# Nanobody mutations at the surface of bis(5'-nucleosyl)-tetraphosphatase

The nanobody covered a patch of strands and loops on bis(5'-nucleosyl)-tetraphosphatase [asymmetrical], where aromatic side chains lay among polar and charged ones. All structures and rankings here came from computation, and no affinity was measured.

Target sequence: MPEIREKSCGIVLVNRGENDDSEVKFLLLHYPQGHFDFAKGHIEAGETELETAARELQEETGISEIEFYEGFREKISYQFRYEGKMIYKDVYFFIAETHETNVVLSHEHQGSGWFAYEEARKKITFDQSRKVLEKAHEYLVK

Starting nanobody: EVQLVESGGGVVQPGGSLRLSCVASRILVSESLIAWYRQTPGNQRDWLATILSDGRTNYADSVKGRFTVSRDNAKNTVYLQMNSLRPEDTALYYCRDERVELWGQGTLVTVSS

Predicted starting complex, target first:
């Protein structure tokens, strides 16, 4: 059976603030279609996963000064049959930290925001992306 | 197979109305984010309207007030009610599942006198 595989990478981007009292904040983008999600996009030929994630973040938000955390790599997967082919779509998420909080959105987005965990969890539209946020939070508090 | 199938397109006079349907198979519209788009020859597909899983709706400015998106979970169907149609609404209309980025095949709407 013919297969088509698509791979995307994205970032759970956090800001810790300058004060030890500050809550960790998570970046969510507000897409024109109405949903809230992380920055992500398709891997291009010759890119690593981290290069893809960083490039897509920069393209969507203008943020480029980030530091990836080690040991976090979470996958969202979809597989289904379509027009006689098996389609596999995978999105891999990483955690990165930035001190660059000013977002310059591409014209396609309605907005963005930095949210504490509980607000971010409520705003995320898709259950699988919410599970990624939950795992990122678990990673951050251990 | 996962499918989105649009129907309800046709030829209509200016000022007329049409209702498009998007019937989903092997995914639940109640758990999805379904959007409507349209495309004229030589152009990219333009977003028109979205219905979110919680039932809220969003519209592009170009169709706000004339088009209404709705959902019938029992029929696993999303609708686009198009009123006050104009010749510039002539296009191929698609629905899309935004989560998995899956398109339907499209239904043609022609608005002409």
């Amino acid at each position: 059976m013919p297969e088509i595989r698509e791979k995307s990478c994205g970032i759970v981007l956090v800001n810790r603030g300058e004060n030890d009292d500050s809550e960790v904040k998570f970046l969510l983008l507000h897409y024109p279609q109405g949903h809230f999600d992380f920055a992500k996009g398709h891997i291009e030929a010759g890119e690593t996963e981290l290069e893809t994630a960083a490039r897509e973040l920069q393209e969507e938000t203008g943020i480029s000064e980030i530091e990836f955390y080690e040991g976090f790599r979470e996958k969202i997967s979809y597989q289904f049959r379509y027009e006689g082919k098996m389609i596999y779509k995978d999105v891999y998420f990483f955690i990165a930290e930035t001190h660059e909080t000013n977002v310059v959105l591409s014209h396609e987005h309605q907005g963005s925001g930095w949210f504490a965990y509980e607000e971010a969890r409520k705003k995320i539209t898709f259950d699988q992306s919410r599970k990624v946020l939950e795992k990122a939070h678990e990673y951050l508090v251990k | 197979e996962v499918q989105l199938v649009e129907s309800g397109g046709g030829v209509v006079q200016p000022g007329g109305s049409l209702r498009l349907s998007c019937v989903a198979s092997r995914i639940l519209v109640s758990e999805s984010l379904i959007a409507w788009y349209r495309q004229t020859p030589g152009n990219q597909r333009d977003w028109l309207a979205t219905i979110l899983s919680d039932g809220r709706t969003n519209y592009a400015d170009s169709v706000k007030g004339r088009f209404t998106v709705s959902r019938d979970n029992a029929k696993n169907t999303v609708y686009l009610q198009m009123n006050s149609l104009r010749p510039e609404d002539t296009a191929l209309y698609y629905c899309r599942d935004e989560r998995v980025e899956l398109w339907g095949q499209g239904t043609l709407v022609t608005v002409s006198s």

Numbering runs sequentially along each chain, without an antibody scheme. Initially, the binder's CDR3 lay against target Tyr78, Phe80, Tyr82 and Phe126, and its N-terminus ran beside target Arg81. Binder Tyr37, Trp47 and Thr50 gathered around target Gln33. Each mutant was compared with its parent, the best design at that point.

## R99E

R99E ranked higher and became the parent. In CDR3, Arg99 had packed against target Tyr78 and Phe126. Glutamate kept that packing and added a hydrogen bond to Tyr78, whose hydroxyl is a natural partner for a carboxylate. Binder Glu101 also gained a salt bridge with target Lys89, so the benefit may have extended beyond the mutated residue.

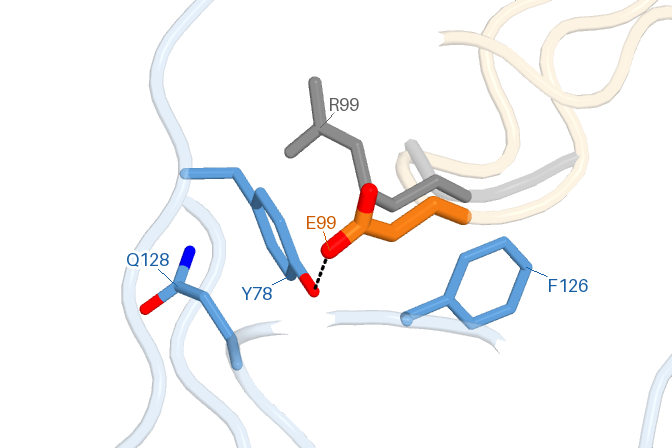
R99E with target Tyr78, Phe126 and Gln128; the old side chain is gray, the new one orange and target residues blue. Throughout, dashed lines are the polar contacts of just the one model drawn; the text follows the consensus of the predictions, so the two can differ.

## E101V

The CDR3 mutation E101V was predicted to be harmful. Glu101 had formed a salt bridge with target Lys89, whereas valine reached it only through a backbone hydrogen bond. A hydrophobic side chain probably suited this charged neighborhood less well.

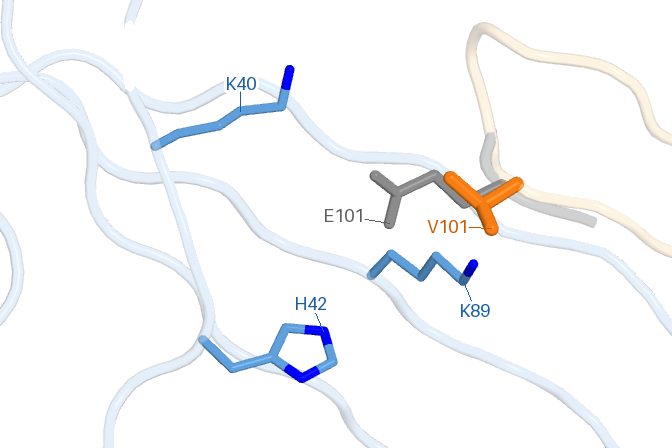
E101V with target Lys40, His42 and Lys89.

## L52K

With L52K in CDR2, the design ranked far lower. Leu52 had only grazed target Gln33 and Gly34. Lysine packed against Gly34, but binder Trp47 lost its contact with target Pro32, and binder Asn58 its hydrogen bond to the Gln33 backbone. The long, charged side chain may have unsettled the fit around this loop.

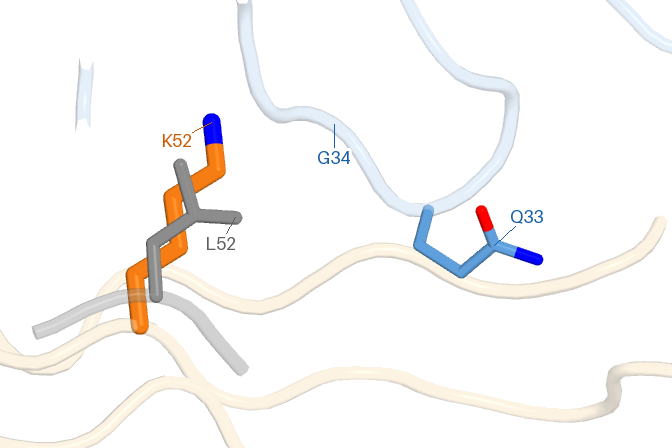
L52K beside target Gln33 and Gly34.

## E99I

E99I ranked much worse, and the mutant could not be placed reliably on the target. Isoleucine cannot reproduce glutamate's hydrogen bond to target Tyr78. Since arginine had managed without that bond, the shorter, branched shape probably mattered too.

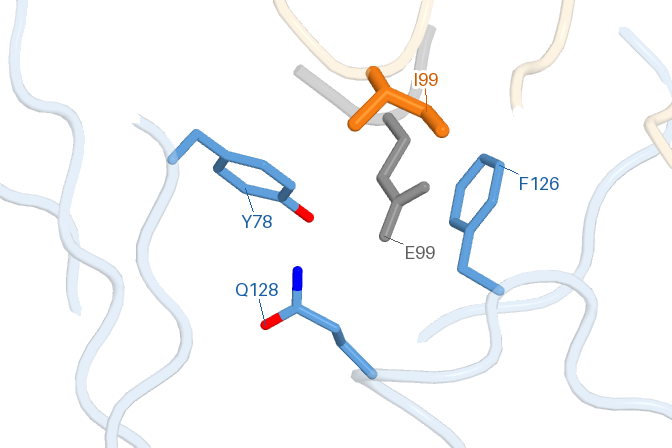
E99I with target Tyr78, Phe126 and Gln128.

## N58G

N58G was predicted to be very harmful. The CDR2 asparagine had hydrogen-bonded to the backbone of target Gln33, while glycine made no lasting contact. Removing the side chain may have both emptied this edge of the interface and loosened the binder's backbone.

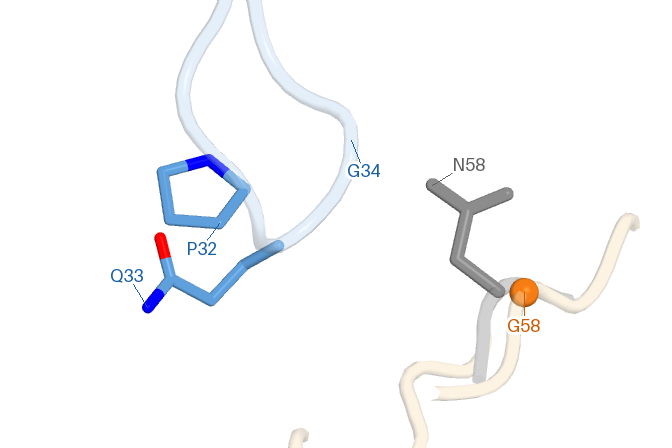
N58G near target Pro32, Gln33 and Gly34.

## V100I

V100I ranked better and was carried forward alongside R99E. Like valine, the CDR3 isoleucine packed on target Tyr78 and Phe80 and made a backbone hydrogen bond to Lys89. Its extra carbon plausibly filled the space against the rings more fully. Binder Glu1 gained contacts with target Tyr82 and Glu83, while the Glu101 salt bridge disappeared.

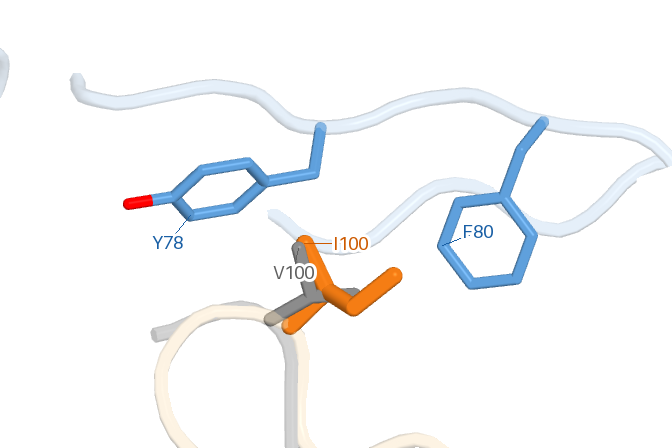
V100I against target Tyr78 and Phe80.

## E98D

Shortening a CDR3 side chain through E98D sent the design far down the ranking. Glu98 had brushed target Gln33 and Phe126; aspartate brushed only Gln33, and binder Glu1 stopped packing on target Glu83. These small changes did not explain so large a drop.

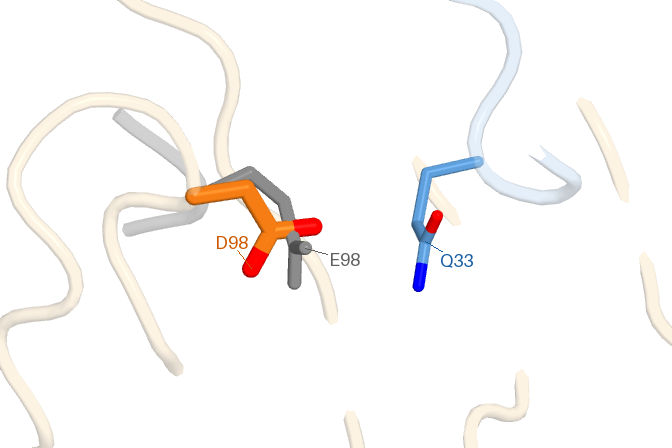
E98D beside target Gln33.

## L102Y

L102Y ranked far below the parent. Leu102, in CDR3, had packed on target Tyr82, and tyrosine reached Phe80 as well. Neighboring binder Glu101 regained its salt bridge to target Lys89 but lost its backbone hydrogen bond to it. The larger ring may have pushed the CDR3 backbone out of position.

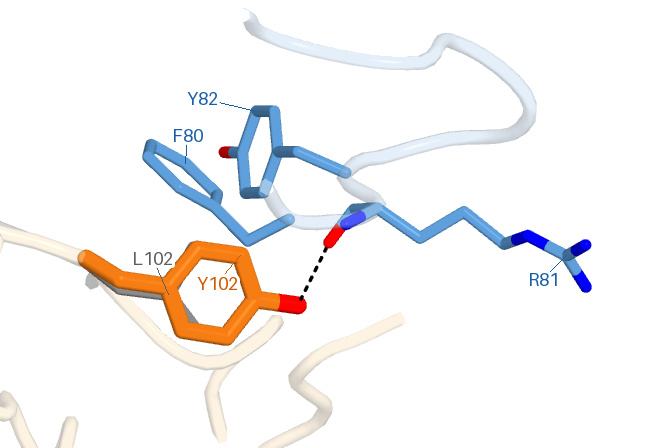
L102Y with target Phe80, Arg81 and Tyr82.

## L33H

In CDR1, L33H was predicted to be harmful. Leucine had packed on target His35 and Phe126, whereas histidine kept Phe126 and traded His35 for Thr125. Binder Glu1 also let go of target Tyr82 and Glu83. A flat, polar ring apparently fitted this spot less well than leucine.

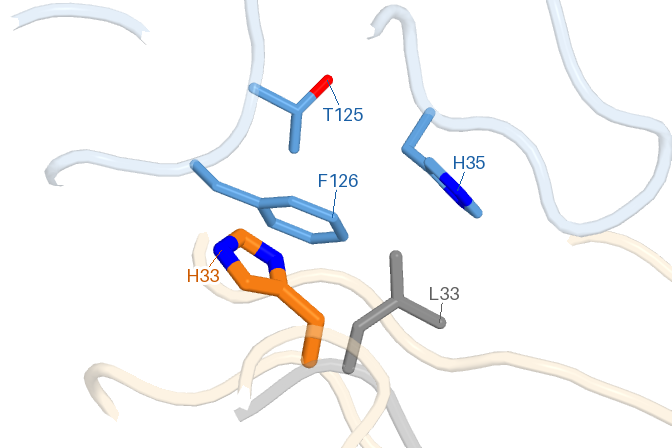
L33H among target His35, Thr125 and Phe126.

## N58L

The N58L mutant ranked lower. Leucine resembles asparagine in size, but it could not keep the hydrogen bond to the backbone of target Gln33 and made only glancing contact with Gln33 and Gly34. A hydrophobic group was probably a poor neighbor for that polar backbone.

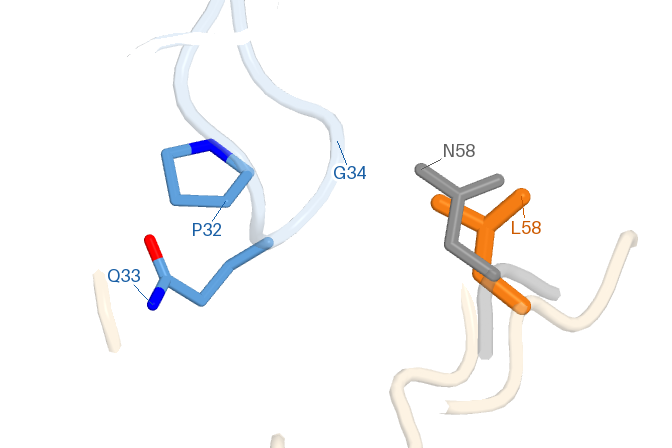
N58L near target Pro32, Gln33 and Gly34.

## E99D

E99D was predicted to do substantial harm. Aspartate preserved the charge, the hydrogen bond to target Tyr78 and the packing on Phe126, yet no longer packed on Tyr78. Binder Glu1 also lost its contacts with target Tyr82 and Glu83. This suggested that glutamate's length mattered as well as its carboxylate.

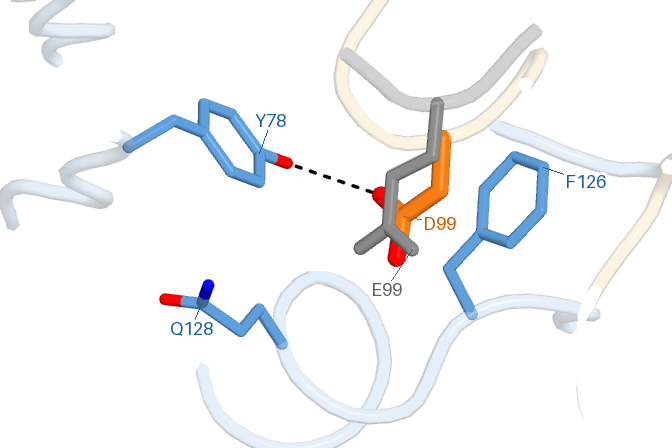
E99D with target Tyr78, Phe126 and Gln128.

## L52F

L52F ranked worse. Where leucine had made only light contact, phenylalanine packed on target Gly34 and Thr125. At the other end of the interface, binder Glu1 left target Tyr82 and Glu83 for Met86. The bulky ring may have shifted the whole nanobody, outweighing its added packing.

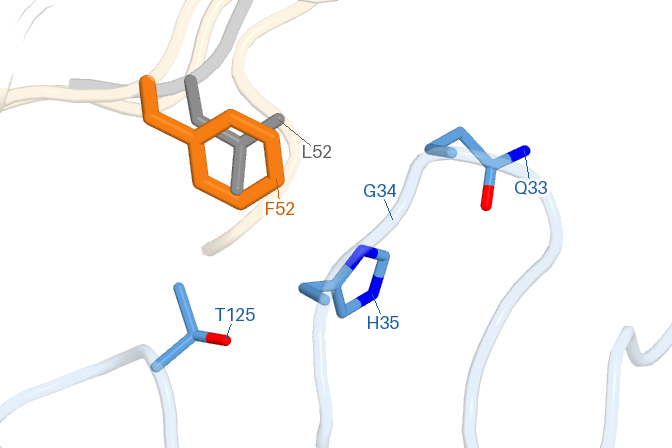
L52F with target Gln33, Gly34, His35 and Thr125.

## T50S

The CDR2 mutation T50S was predicted to be helpful and joined R99E and V100I in the parent. Serine, like threonine, packed on target Gln33 and hydrogen-bonded to its backbone. Binder Leu52 now settled against target Gly34, so dropping the methyl group may have let CDR2 sit closer.

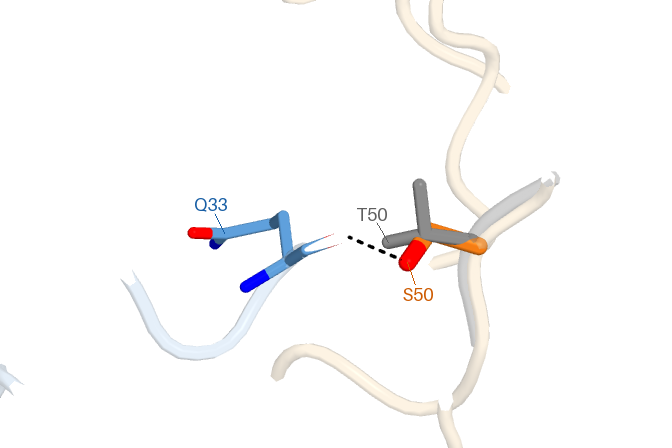
T50S beside target Gln33.

## L52T

L52T ranked below the new parent. Leucine's packing on target Gly34 was lost, and threonine found no stable partner, probably because it was too short. Binder Glu1 again moved from target Tyr82 and Glu83 to Met86.

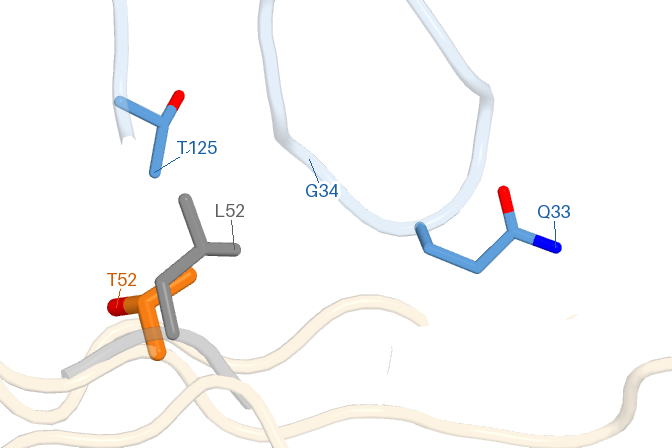
L52T near target Gln33, Gly34 and Thr125.

## N58T

N58T was predicted to be harmless, ranking about level with the parent, which was retained. Asparagine's hydrogen bond and packing with target Gln33 gave way to faint contacts with Pro32, Gln33 and Gly34. That bond was therefore dispensable in this model. Threonine's small, polar side chain may have sufficed, or a new salt bridge between binder Glu1 and target Arg81 may have compensated.

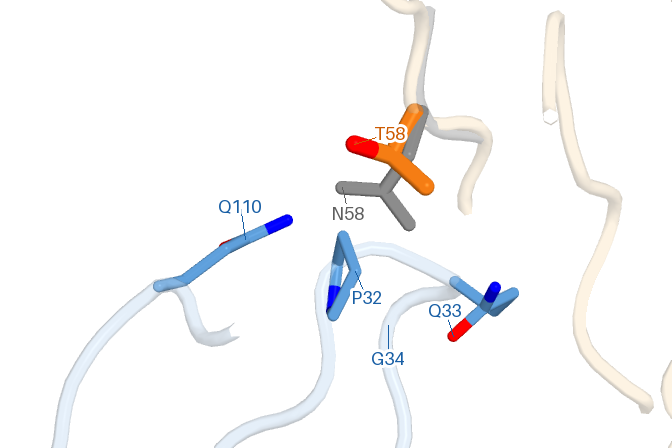
N58T with target Pro32, Gln33, Gly34 and Gln110.

## L33P

The L33P mutant ranked much lower. Proline kept leucine's contact with target Phe126 but lost His35, and binder Trp103 lost its backbone hydrogen bond to target Tyr82. Besides its shorter reach, proline restricts the backbone and lacks an amide hydrogen, which could have distorted the end of CDR1.

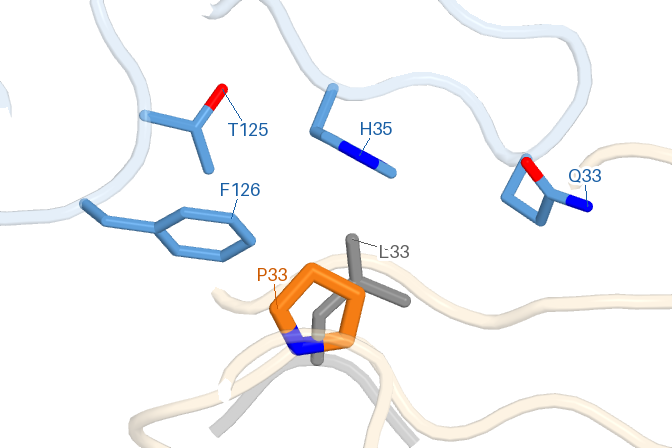
L33P with target Gln33, His35, Thr125 and Phe126.

## S50Y

S50Y ranked far worse and yielded no dependable model of the complex. Serine had fitted closely against target Gln33, hydrogen-bonding to its backbone. Tyrosine carries its hydroxyl at the far end of a large ring, for which there was probably no room.

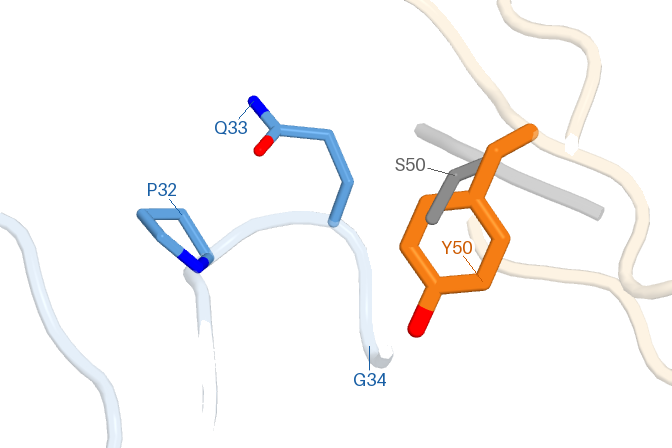
S50Y near target Pro32, Gln33 and Gly34.

## T50S+R99E+V100I

The best design overall was T50S+R99E+V100I. It ranked far above the starting nanobody, and its interface was predicted with confidence.

Final sequence: EVQLVESGGGVVQPGGSLRLSCVASRILVSESLIAWYRQTPGNQRDWLASILSDGRTNYADSVKGRFTVSRDNAKNTVYLQMNSLRPEDTALYYCRDEEIELWGQGTLVTVSS

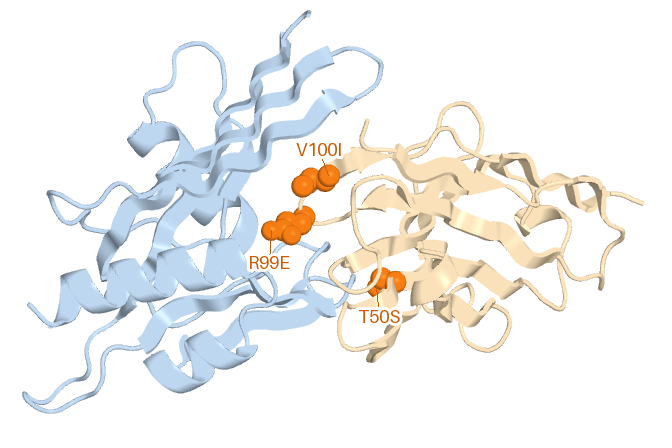
The final complex, with the target pale blue, the binder pale orange and side chains that differ from the start as orange spheres.

## What the predictions favored

Against the target's aromatic residues, the predictions favored closely fitted CDR3 side chains. Binder position 99 did best with glutamate, long enough to pack on target Tyr78 and Phe126 while hydrogen-bonding to Tyr78. Isoleucine was preferred at 100 against target Tyr78 and Phe80, and leucine at 102 against Tyr82. Glutamate was favored at 98 and 101, although the salt bridge from 101 to target Lys89 was absent from the best design and appeared in several lower-ranked mutants.

Around target Gln33 and Gly34, the models preferred a small hydroxyl side chain at binder position 50, leucine at 52, and asparagine or threonine at 58. Leucine at binder position 33 spanned target His35 and Phe126. Framework residues Glu1, Val2, Tyr37, Trp47 and Trp103 completed the interface, but were never varied.

The predictions argued against larger rings at binder positions 33, 50, 52 and 102, shortened acids at 98 and 99, and branched hydrophobic residues at 58, 99 and 101. Proline at 33, lysine or threonine at 52, and glycine at 58 were also disfavored. Extra contacts alone did not ensure a better rank; side-chain length and shape appeared to matter as much as chemical class.